Researcher: The target is the colanic acid biosynthesis acetyltransferase WcaF: MLRLFGAKMGPNCHFYPRSKVWAPWNLICADQVTAGDGVEIYNPAPVTLGSHAILSQEAYLCGATHNYDDPAFPLIAYAMNIGAYAWVCARASVAPGANMAEGSVLGLGSVATRSLEAWTVYAGVPAVKVKERRQFPVSSSNPA

The starting nanobody is: EVQLVESGGGLVQAGGSLRLSCVASGIGANVNYMAWYRQPPGNERDWVATIVYELTKYADSVKGRFTVSRDNAKNTLYLQMNSLEPEDTATYYCWDINKAIWGQGTLVTVSS

Folding the sequences together gives this model.
Amino acid sequence: MLRLFGAKMGPNCHFYPRSKVWAPWNLICADQVTAGDGVEIYNPAPVTLGSHAILSQEAYLCGATHNYDDPAFPLIAYAMNIGAYAWVCARASVAPGANMAEGSVLGLGSVATRSLEAWTVYAGVPAVKVKERRQFPVSSSNPA
Amino acid sequence: EVQLVESGGGLVQAGGSLRLSCVASGIGANVNYMAWYRQPPGNERDWVATIVYELTKYADSVKGRFTVSRDNAKNTLYLQMNSLEPEDTATYYCWDINKAIWGQGTLVTVSS
């Protein structure tokens, strides 16, 4: 369905039925990405999701804000990049301008207001570093 | 770790062509899930093109003029830019979707 509306998606991606992508043509997924039920991707600018990225149920990727210091209140859209093996846990949110590096984890219900470092677990509102994550061996090849 | 190095930028007259390269190096490097972005002077980075497997997608502003391609044997991503316009002036960056890393950029200047 998302590919029909212009999303670029590798194999074995699973977007659950209640997930919402506001602009499918701005969604770019590698392979084996999962977006759980109720996930919302607000992507006026491109959102990229790396291999094995997981967005758990009701996670929210917010790709834009407004310039509230301008009386016209214009939209400011930010590209958002979620690296391979990154995990946005259930009901967690990623704010505009924040990115998640490879293997980063944003804990249950947390809000990332700054970019997350690779293989590092963050939690809270605003999210702060909690601990390191064990790095996985990752595939360097792409199945045909 | 993986590094991305862009090259091929320079000064070109409007209507001209350039080919940019992005070489991926390091353990685990590949160019299977890649994108090109550009940052015009004084502006944010704008998405230009993406390649995922054999699938390509282009921003409307470059569609029909730019072509993304790759050479897996050389771990190299290319951006062929034709019919260049002054509005294409920017620093061009390659982006590895899986590693969430940027290259250092290569400057393209298109003069009238």
């Amino acid at each position: 369905m998302l590919r029909l509306f212009g999303a670029k998606m590798g194999p074995n991606c699973h977007f659950y039925p209640r997930s919402k992508v506001w602009a499918p043509w701005n969604l770019i997924c590698a392979d084996q990405v999962t977006a759980g039920d109720g996930v919302e991707i607000y992507n006026p600018a491109p959102v990229t999701l790396g291999s094995h990225a997981i967005l758990s149920q009701e996670a929210y990727l917010c790709g834009a804000t407004h310039n509230y210091d301008d009386p016209a209140f214009p939209l400011i859209a930010y590209a958002m990049n979620i690296g391979a093996y990154a995990w946005v846990c259930a009901r967690a949110s990623v704010a505009p301008g924040a990115n998640m590096a490879e293997g980063s984890v944003l804990g249950l219900g947390s809000v990332a207001t700054r970019s997350l470092e690779a293989w590092t677990v963050y939690a809270g509102v605003p999210a702060v570093k909690v601990k390191e994550r064990r790095q996985f061996p990752v595939s360097s090849s792409n199945p045909a | 770790e993986v590094q991305l190095v862009e090259s091929g930028g320079g000064l070109v007259q409007a209507g001209g062509s350039l080919r940019l390269s992005c070489v991926a190096s390091g353990i685990g490097a590949n160019v299977n899930y890649m994108a090109w972005y550009r940052q015009p002077p004084g502006n944010e980075r704008d998405w230009v093109a993406t390649i995922v497997y054999e699938l390509t997608k282009y921003a409307d502003s470059v569609k029909g003029r730019f072509t993304v391609s790759r050479d897996n044997a050389k771990n190299t991503l290319y951006l062929q830019m034709n019919s260049l316009e002054p509005e294409d002036t920017a620093t061009y960056y390659c982006w590895d979707i899986n590693k969430a890393i940027w290259g250092q950029g290569t400057l393209v200047t298109v003069s009238s």

Modeller: Every structure and outcome here is a computed prediction, not a measurement.

Researcher: Numbering each chain sequentially, would a nanobody with Y53E and T56F beat the parent sequence at binding?

Modeller: Probably not; it is predicted to fall short. In CDR2, Tyr53 rests against the target's Pro143, and Thr56 grazes target Lys8. Glutamate replaces a ring suited to proline with a charge, and the mutant cannot be placed reliably.

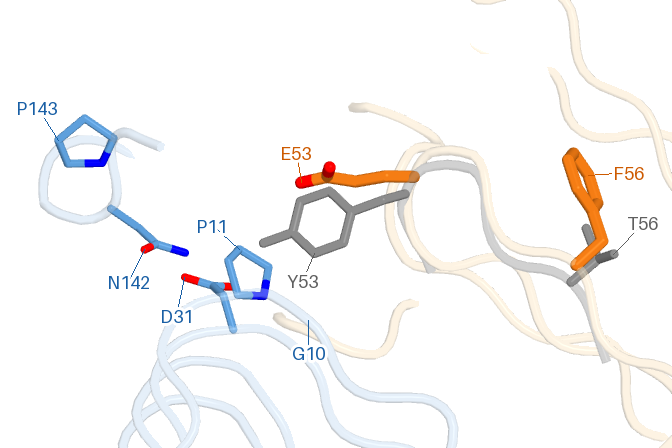
Y53E and T56F near target Asn142 and Pro143, with old side chains gray, new ones orange and target residues blue. Only one of the repeated predictions is pictured each time, with dashes for its possible hydrogen bonds; a bond that most other predictions lack is treated as absent in the text.

Researcher: What is the predicted effect of Y33F, V52I and Y53A?

Modeller: Negative. Tyr33 in CDR1 touches target Ala30 and hydrogen-bonds to Asp31, while the binder's Val52 meets target Ile28. Losing Tyr33's hydroxyl or Tyr53's ring could matter, but the mutant's position is uncertain.

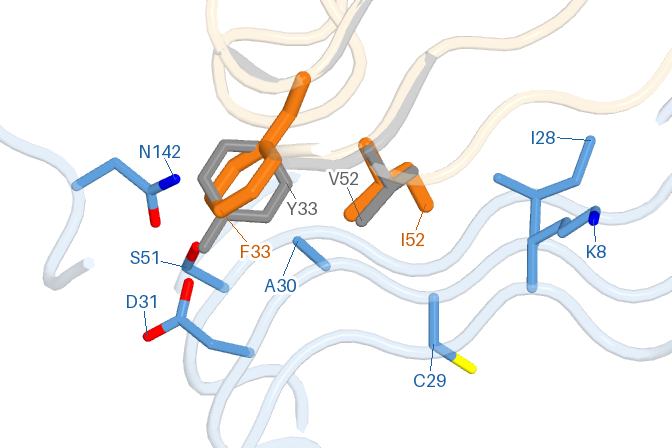
V52I and Y33F overlaid on the parent pose, near target Ile28, Ala30 and Asp31.

Researcher: Do Y33N and W95Q make the binder less sticky?

Modeller: Yes, it is predicted to be less sticky, with no dependable pose. Trp95 in CDR3 lies against target Asn81. Both mutations trade rings for smaller amides, possibly leaving gaps.

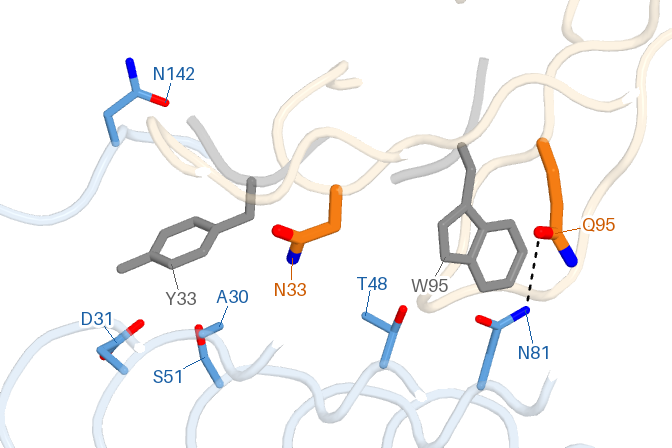
Y33N and W95Q near target Ala30, Asp31 and Asn81.

Researcher: Is binding impaired by N30K, Y33F and A100G?

Modeller: Yes, severely in the prediction, and the docking becomes unclear. The binder's Asn30 brushes target Ser140, and its Ala100 contacts target Ala101. Glycine removes that methyl group, though the other mutations may contribute.

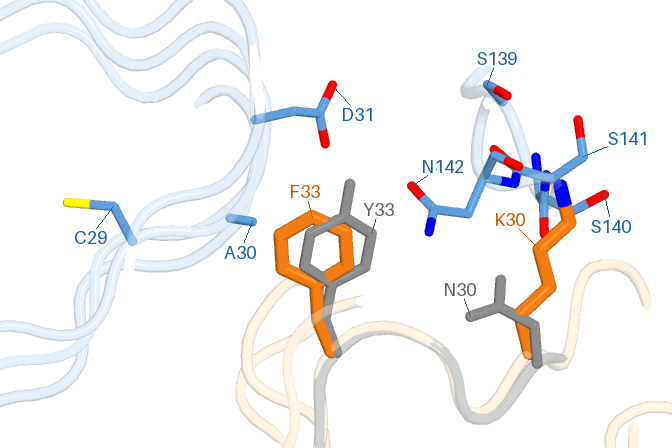
Y33F and N30K overlaid on the parent pose, near target Asp31 and Ser140.

Researcher: How would a binder carrying G28R and Y33W fare?

Modeller: Likely far worse than the parent sequence. The binder's Gly28 has no lasting target contact, but arginine might restrict CDR1, or tryptophan might crowd target Ala30 and Asp31. No trustworthy pose settles it.

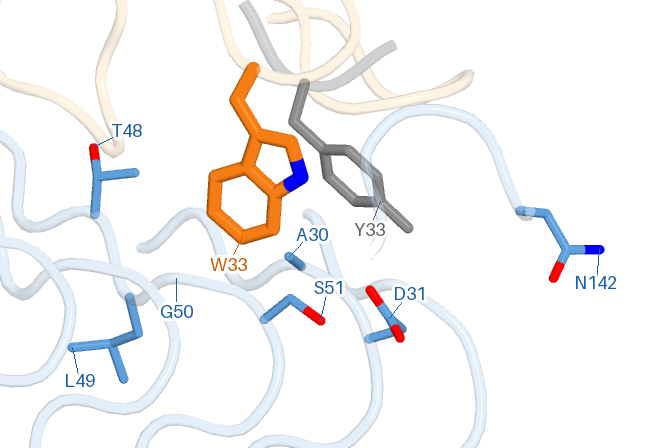
Y33W near target Ala30 and Asp31.

Researcher: Would a mutant with T50D, Y53S and N98T outperform the parent sequence?

Modeller: Probably not; it is predicted to fall far short, without a clear pose. The binder's Thr50 touches target Ile28, a greasy neighbour for aspartate. Its Asn98 hydrogen-bonds to the backbone of target Ser51 and Ala84, an arrangement threonine may not reproduce.

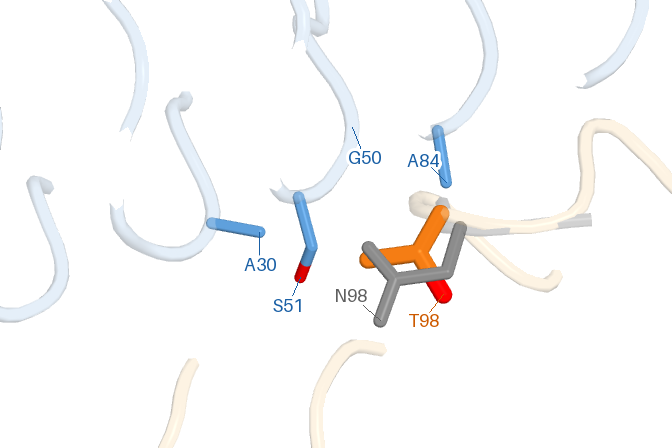
N98T overlaid on the parent pose, near target Ser51 and Ala84.

Researcher: What is the expected effect of Y53P?

Modeller: Strongly negative. Proline removes the aromatic ring beside target Pro143 and constrains the CDR2 backbone. Either could explain why the complex is no longer well defined.

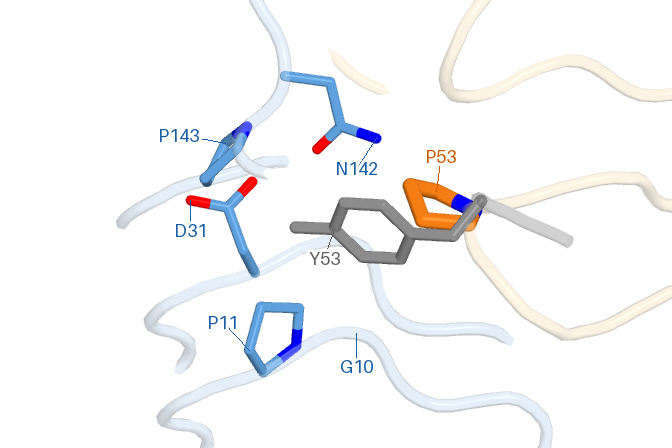
Y53P overlaid on the parent pose, near target Asn142 and Pro143.

Researcher: Does stickiness drop with Y33E, Y53D and K99R?

Modeller: Yes, sharply in the prediction, with no reliable placement. The binder's Lys99 forms a salt bridge with target Glu102, which arginine could keep. The new acids near target Asp31 may be repelled.

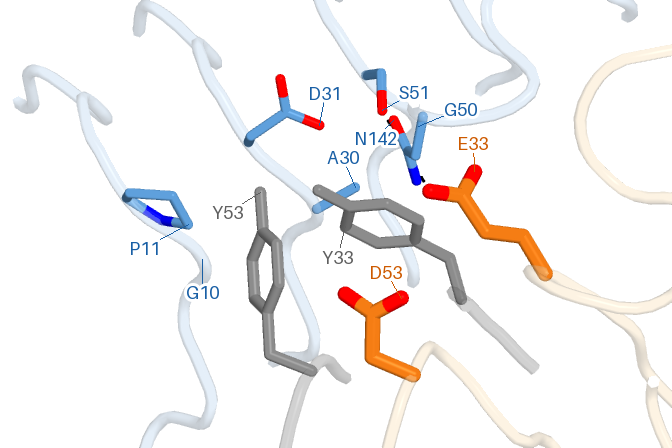
Y33E and Y53D near target Ala30, Asp31 and Asn142.

Researcher: Do Y53W and N98L impair binding?

Modeller: Yes, predicted binding is badly impaired, and the pose is unresolved. Tryptophan stays aromatic but is bulkier beside target Pro143, while leucine cannot make Asn98's side-chain hydrogen bond to the backbone of target Ser51.

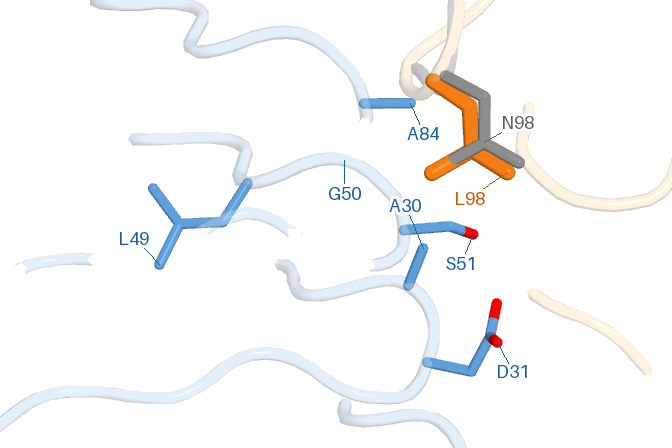
N98L overlaid on the parent pose, near target Ser51 and Ala84.

Researcher: How would the binder do with W95Q, I97V and N98L?

Modeller: Likely much worse, with no credible docking. The binder's Ile97 only skims the target around Thr48 and Ile82. Losing Trp95's ring and Asn98's amide seems more disruptive, but the effects aren't separated.

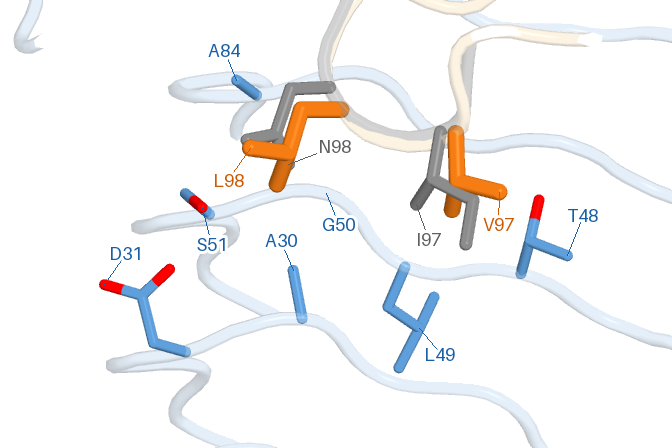
N98L and I97V overlaid on the parent pose, near target Thr48, Ser51 and Ala84.

Researcher: Would V31T beat the parent sequence?

Modeller: Probably not; they are predicted to be about even. Neither valine nor the similarly shaped threonine makes sustained target contact from this CDR1 position. The parent sequence is still the starting design.

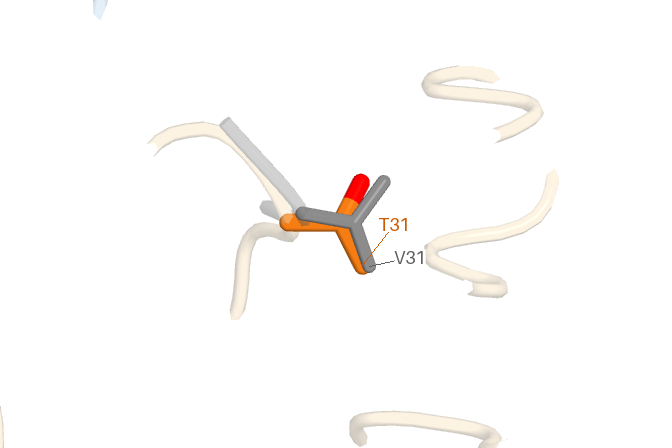
V31T, with no target residue close enough to draw.

Researcher: What is the predicted effect of N32T, V52A and Y53L?

Modeller: Negative, and the pose is uncertain. The binder's Asn32 lightly touches target Ser140 through Asn142. Alanine offers target Ile28 less surface, and leucine lacks Tyr53's flat ring, so the fit may loosen.

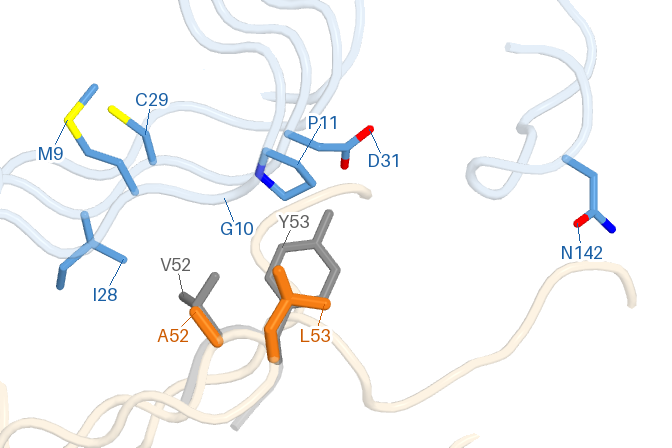
Y53L and V52A near target Ile28 and Asn142.

Researcher: Is the binder less sticky with V52A, Y53Q and N98L?

Modeller: Yes, far less in the prediction, and it finds no convincing placement. The mutations remove side chains that meet target Ile28, Pro143 and Ser51, plausibly weakening the CDR2 and CDR3 contacts together.

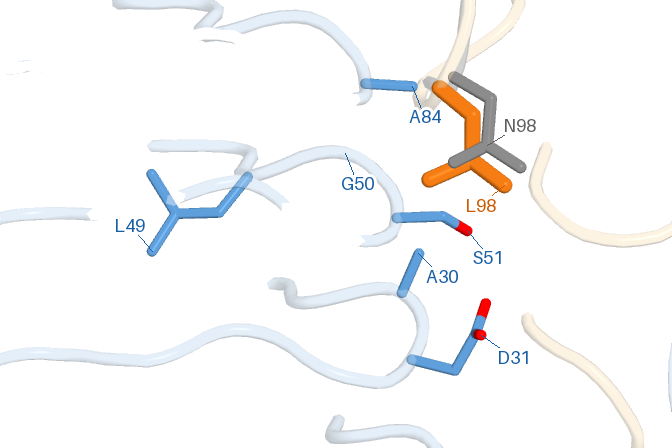
N98L overlaid on the parent pose, near target Ser51 and Ala84.

Researcher: Does W95Y impair binding?

Modeller: Not at all; predicted binding is greatly enhanced. Where tryptophan presses against target Asn81, tyrosine just brushes Asn81 and Asn99. The binder's Lys57 gains a hydrogen bond to the backbone of target Gly6, while its Asn98 loses close packing with target Ala84. The smaller ring may let the nanobody settle differently, though these contacts hardly explain so large a gain. This mutant becomes the parent sequence.

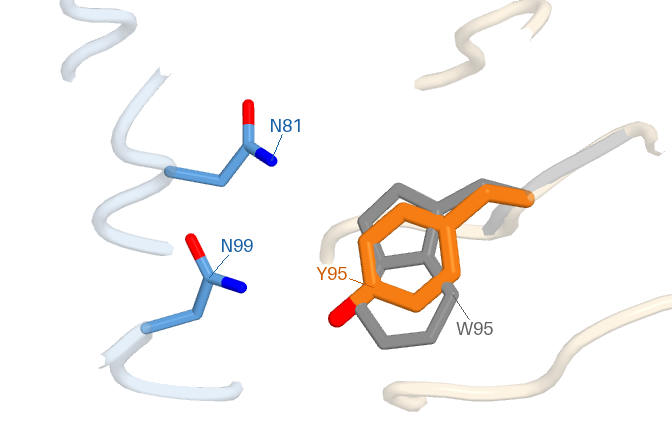
W95Y near target Asn81 and Asn99, with the old binder overlaid on the new pose.

Researcher: How would it fare with V52L, K57M and I97V?

Modeller: Likely better than the parent sequence. Leu52 keeps target Ile28 and also reaches Ala30 and Thr48. Met57 gives up lysine's hydrogen bonds to the backbone of target Gly6 and Trp25, but retains Lys8 and Ile28 and adds Asn26 and Pro46. Val97, like isoleucine, sits against target Asn81.

The binder's Tyr33 switches its backbone hydrogen-bond partner from target Ser51 to Thr48, and its Thr50 leaves target Ile28. Broader nonpolar contact may outweigh the losses. All three mutations carry forward.

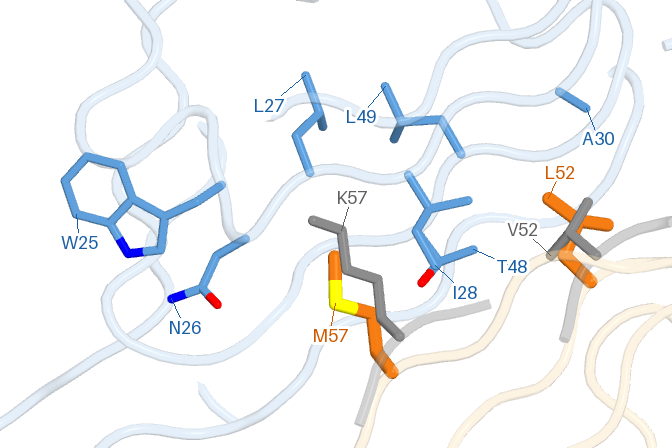
K57M and V52L near target Asn26, Ile28, Ala30 and Thr48.

Researcher: Would N32Y, Y33F and N98F improve on that?

Modeller: Probably not; the mutant is predicted to fall far short, with no dependable pose. The binder's Asn32 now hydrogen-bonds to the target backbone at Ser140, Tyr33 at Thr48 and Ile82, and Asn98 at Ala84. Each mutation removes the polar group involved, and two add considerable bulk, either of which may contribute.

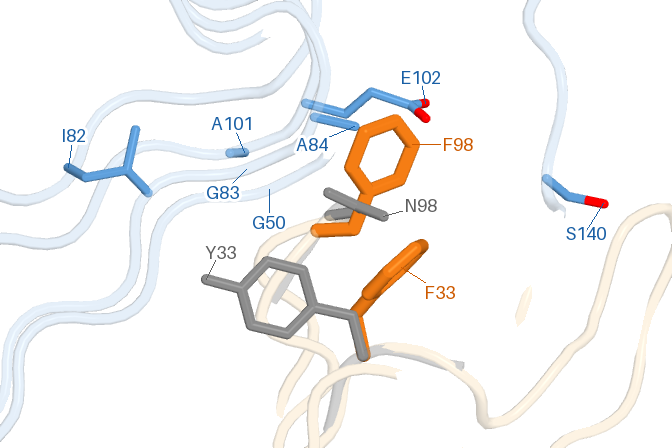
N98F and Y33F overlaid on the parent pose, near target Ile82, Ala84 and Glu102.

Researcher: What is the expected effect of Y33M and L52V?

Modeller: Positive. Met33 touches only target Gly50, giving up tyrosine's hydrogen bonds and wider contact. Val52, the original residue, keeps target Ile28 and Ala30 but loses Thr48. The binder's Thr50, Tyr53 and Leu55 gain contact with target Ile28, Ala30 and Met9 respectively, while its Asn32 and Thr50 lose hydrogen bonds.

Slimmer side chains may let CDR2 seat better, and Tyr33's hydroxyl appears dispensable in this setting. Both mutations join the parent sequence.

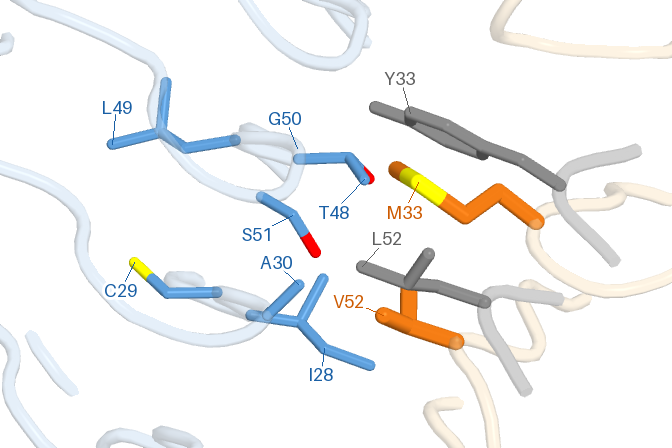
Y33M and L52V near target Ile28, Ala30 and Gly50.

Researcher: Do E54S, L55F and V97A make it less sticky?

Modeller: No, it is predicted to be stickier. Phe55 keeps leucine's contacts with target Lys8, Met9 and Ile28 and adds Gly10, whose exposed backbone could suit a flat ring. Position 54 has no lasting contact either way, and Ala97 still meets target Asn81.

The binder's Asn98 gains a hydrogen bond to target Glu102, and Met33 and Tyr53 reach target Thr48 and Ser141, while Thr50 and Met57 shed some contact. No mutation alone can take the credit, and all three are kept.

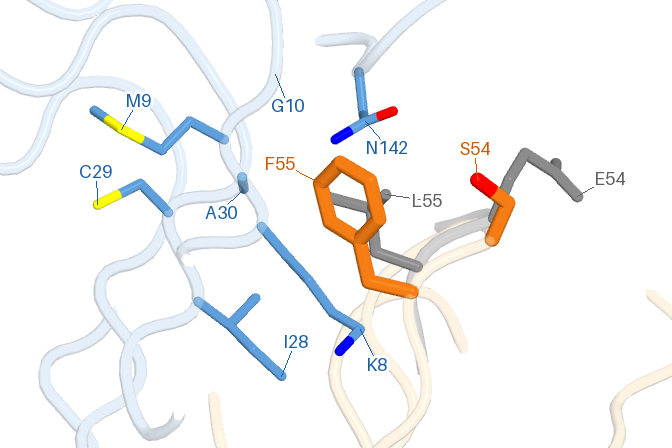
L55F and E54S near target Lys8, Met9, Gly10 and Ile28.

Researcher: Which design is best overall?

Modeller: This last mutant, which carries Y33M, E54S, L55F, K57M, W95Y and I97A. It has a confidently modelled interface and is predicted to bind far better than the start: EVQLVESGGGLVQAGGSLRLSCVASGIGANVNMMAWYRQPPGNERDWVATIVYSFTMYADSVKGRFTVSRDNAKNTLYLQMNSLEPEDTATYYCYDANKAIWGQGTLVTVSS

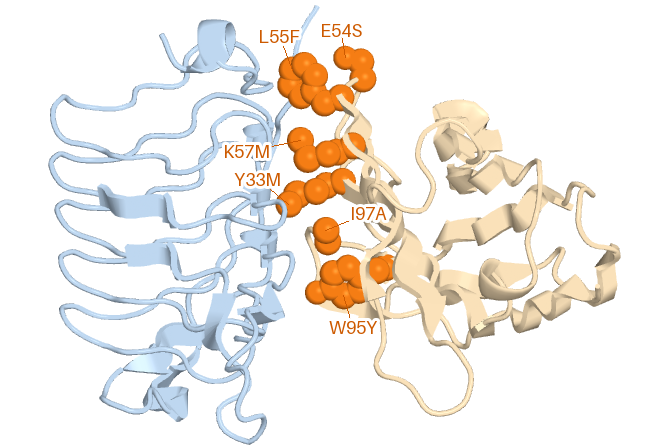
The final complex, with the target pale blue, the binder pale orange and side chains that differ from the start as orange spheres.

Researcher: What does this target want from a binder?

Modeller: The predictions favor nonpolar side chains around target Ile28, supplied by Val52, Phe55 and Met57, with Tyr53 against target Ala30, Ser141 and Asn142. The binder's Met33 covers target Thr48 and Gly50. In the framework, Trp47 meets target Pro46 and Ala79, and Tyr37 hydrogen-bonds to target Asn81.

In CDR3, they favor tyrosine over tryptophan at 95, the only gain traced to a single mutation, and accept small residues at 97 and 100. Polar contacts come from Asn98, bonding to target Ala84 and Glu102, and Lys99, pairing with Glu102.

They argue against proline at 53 and, less firmly, acids near target Ile28 or Asp31. Every mutant replacing Tyr53 or Asn98 is predicted to bind worse, though nearly all carry other mutations too.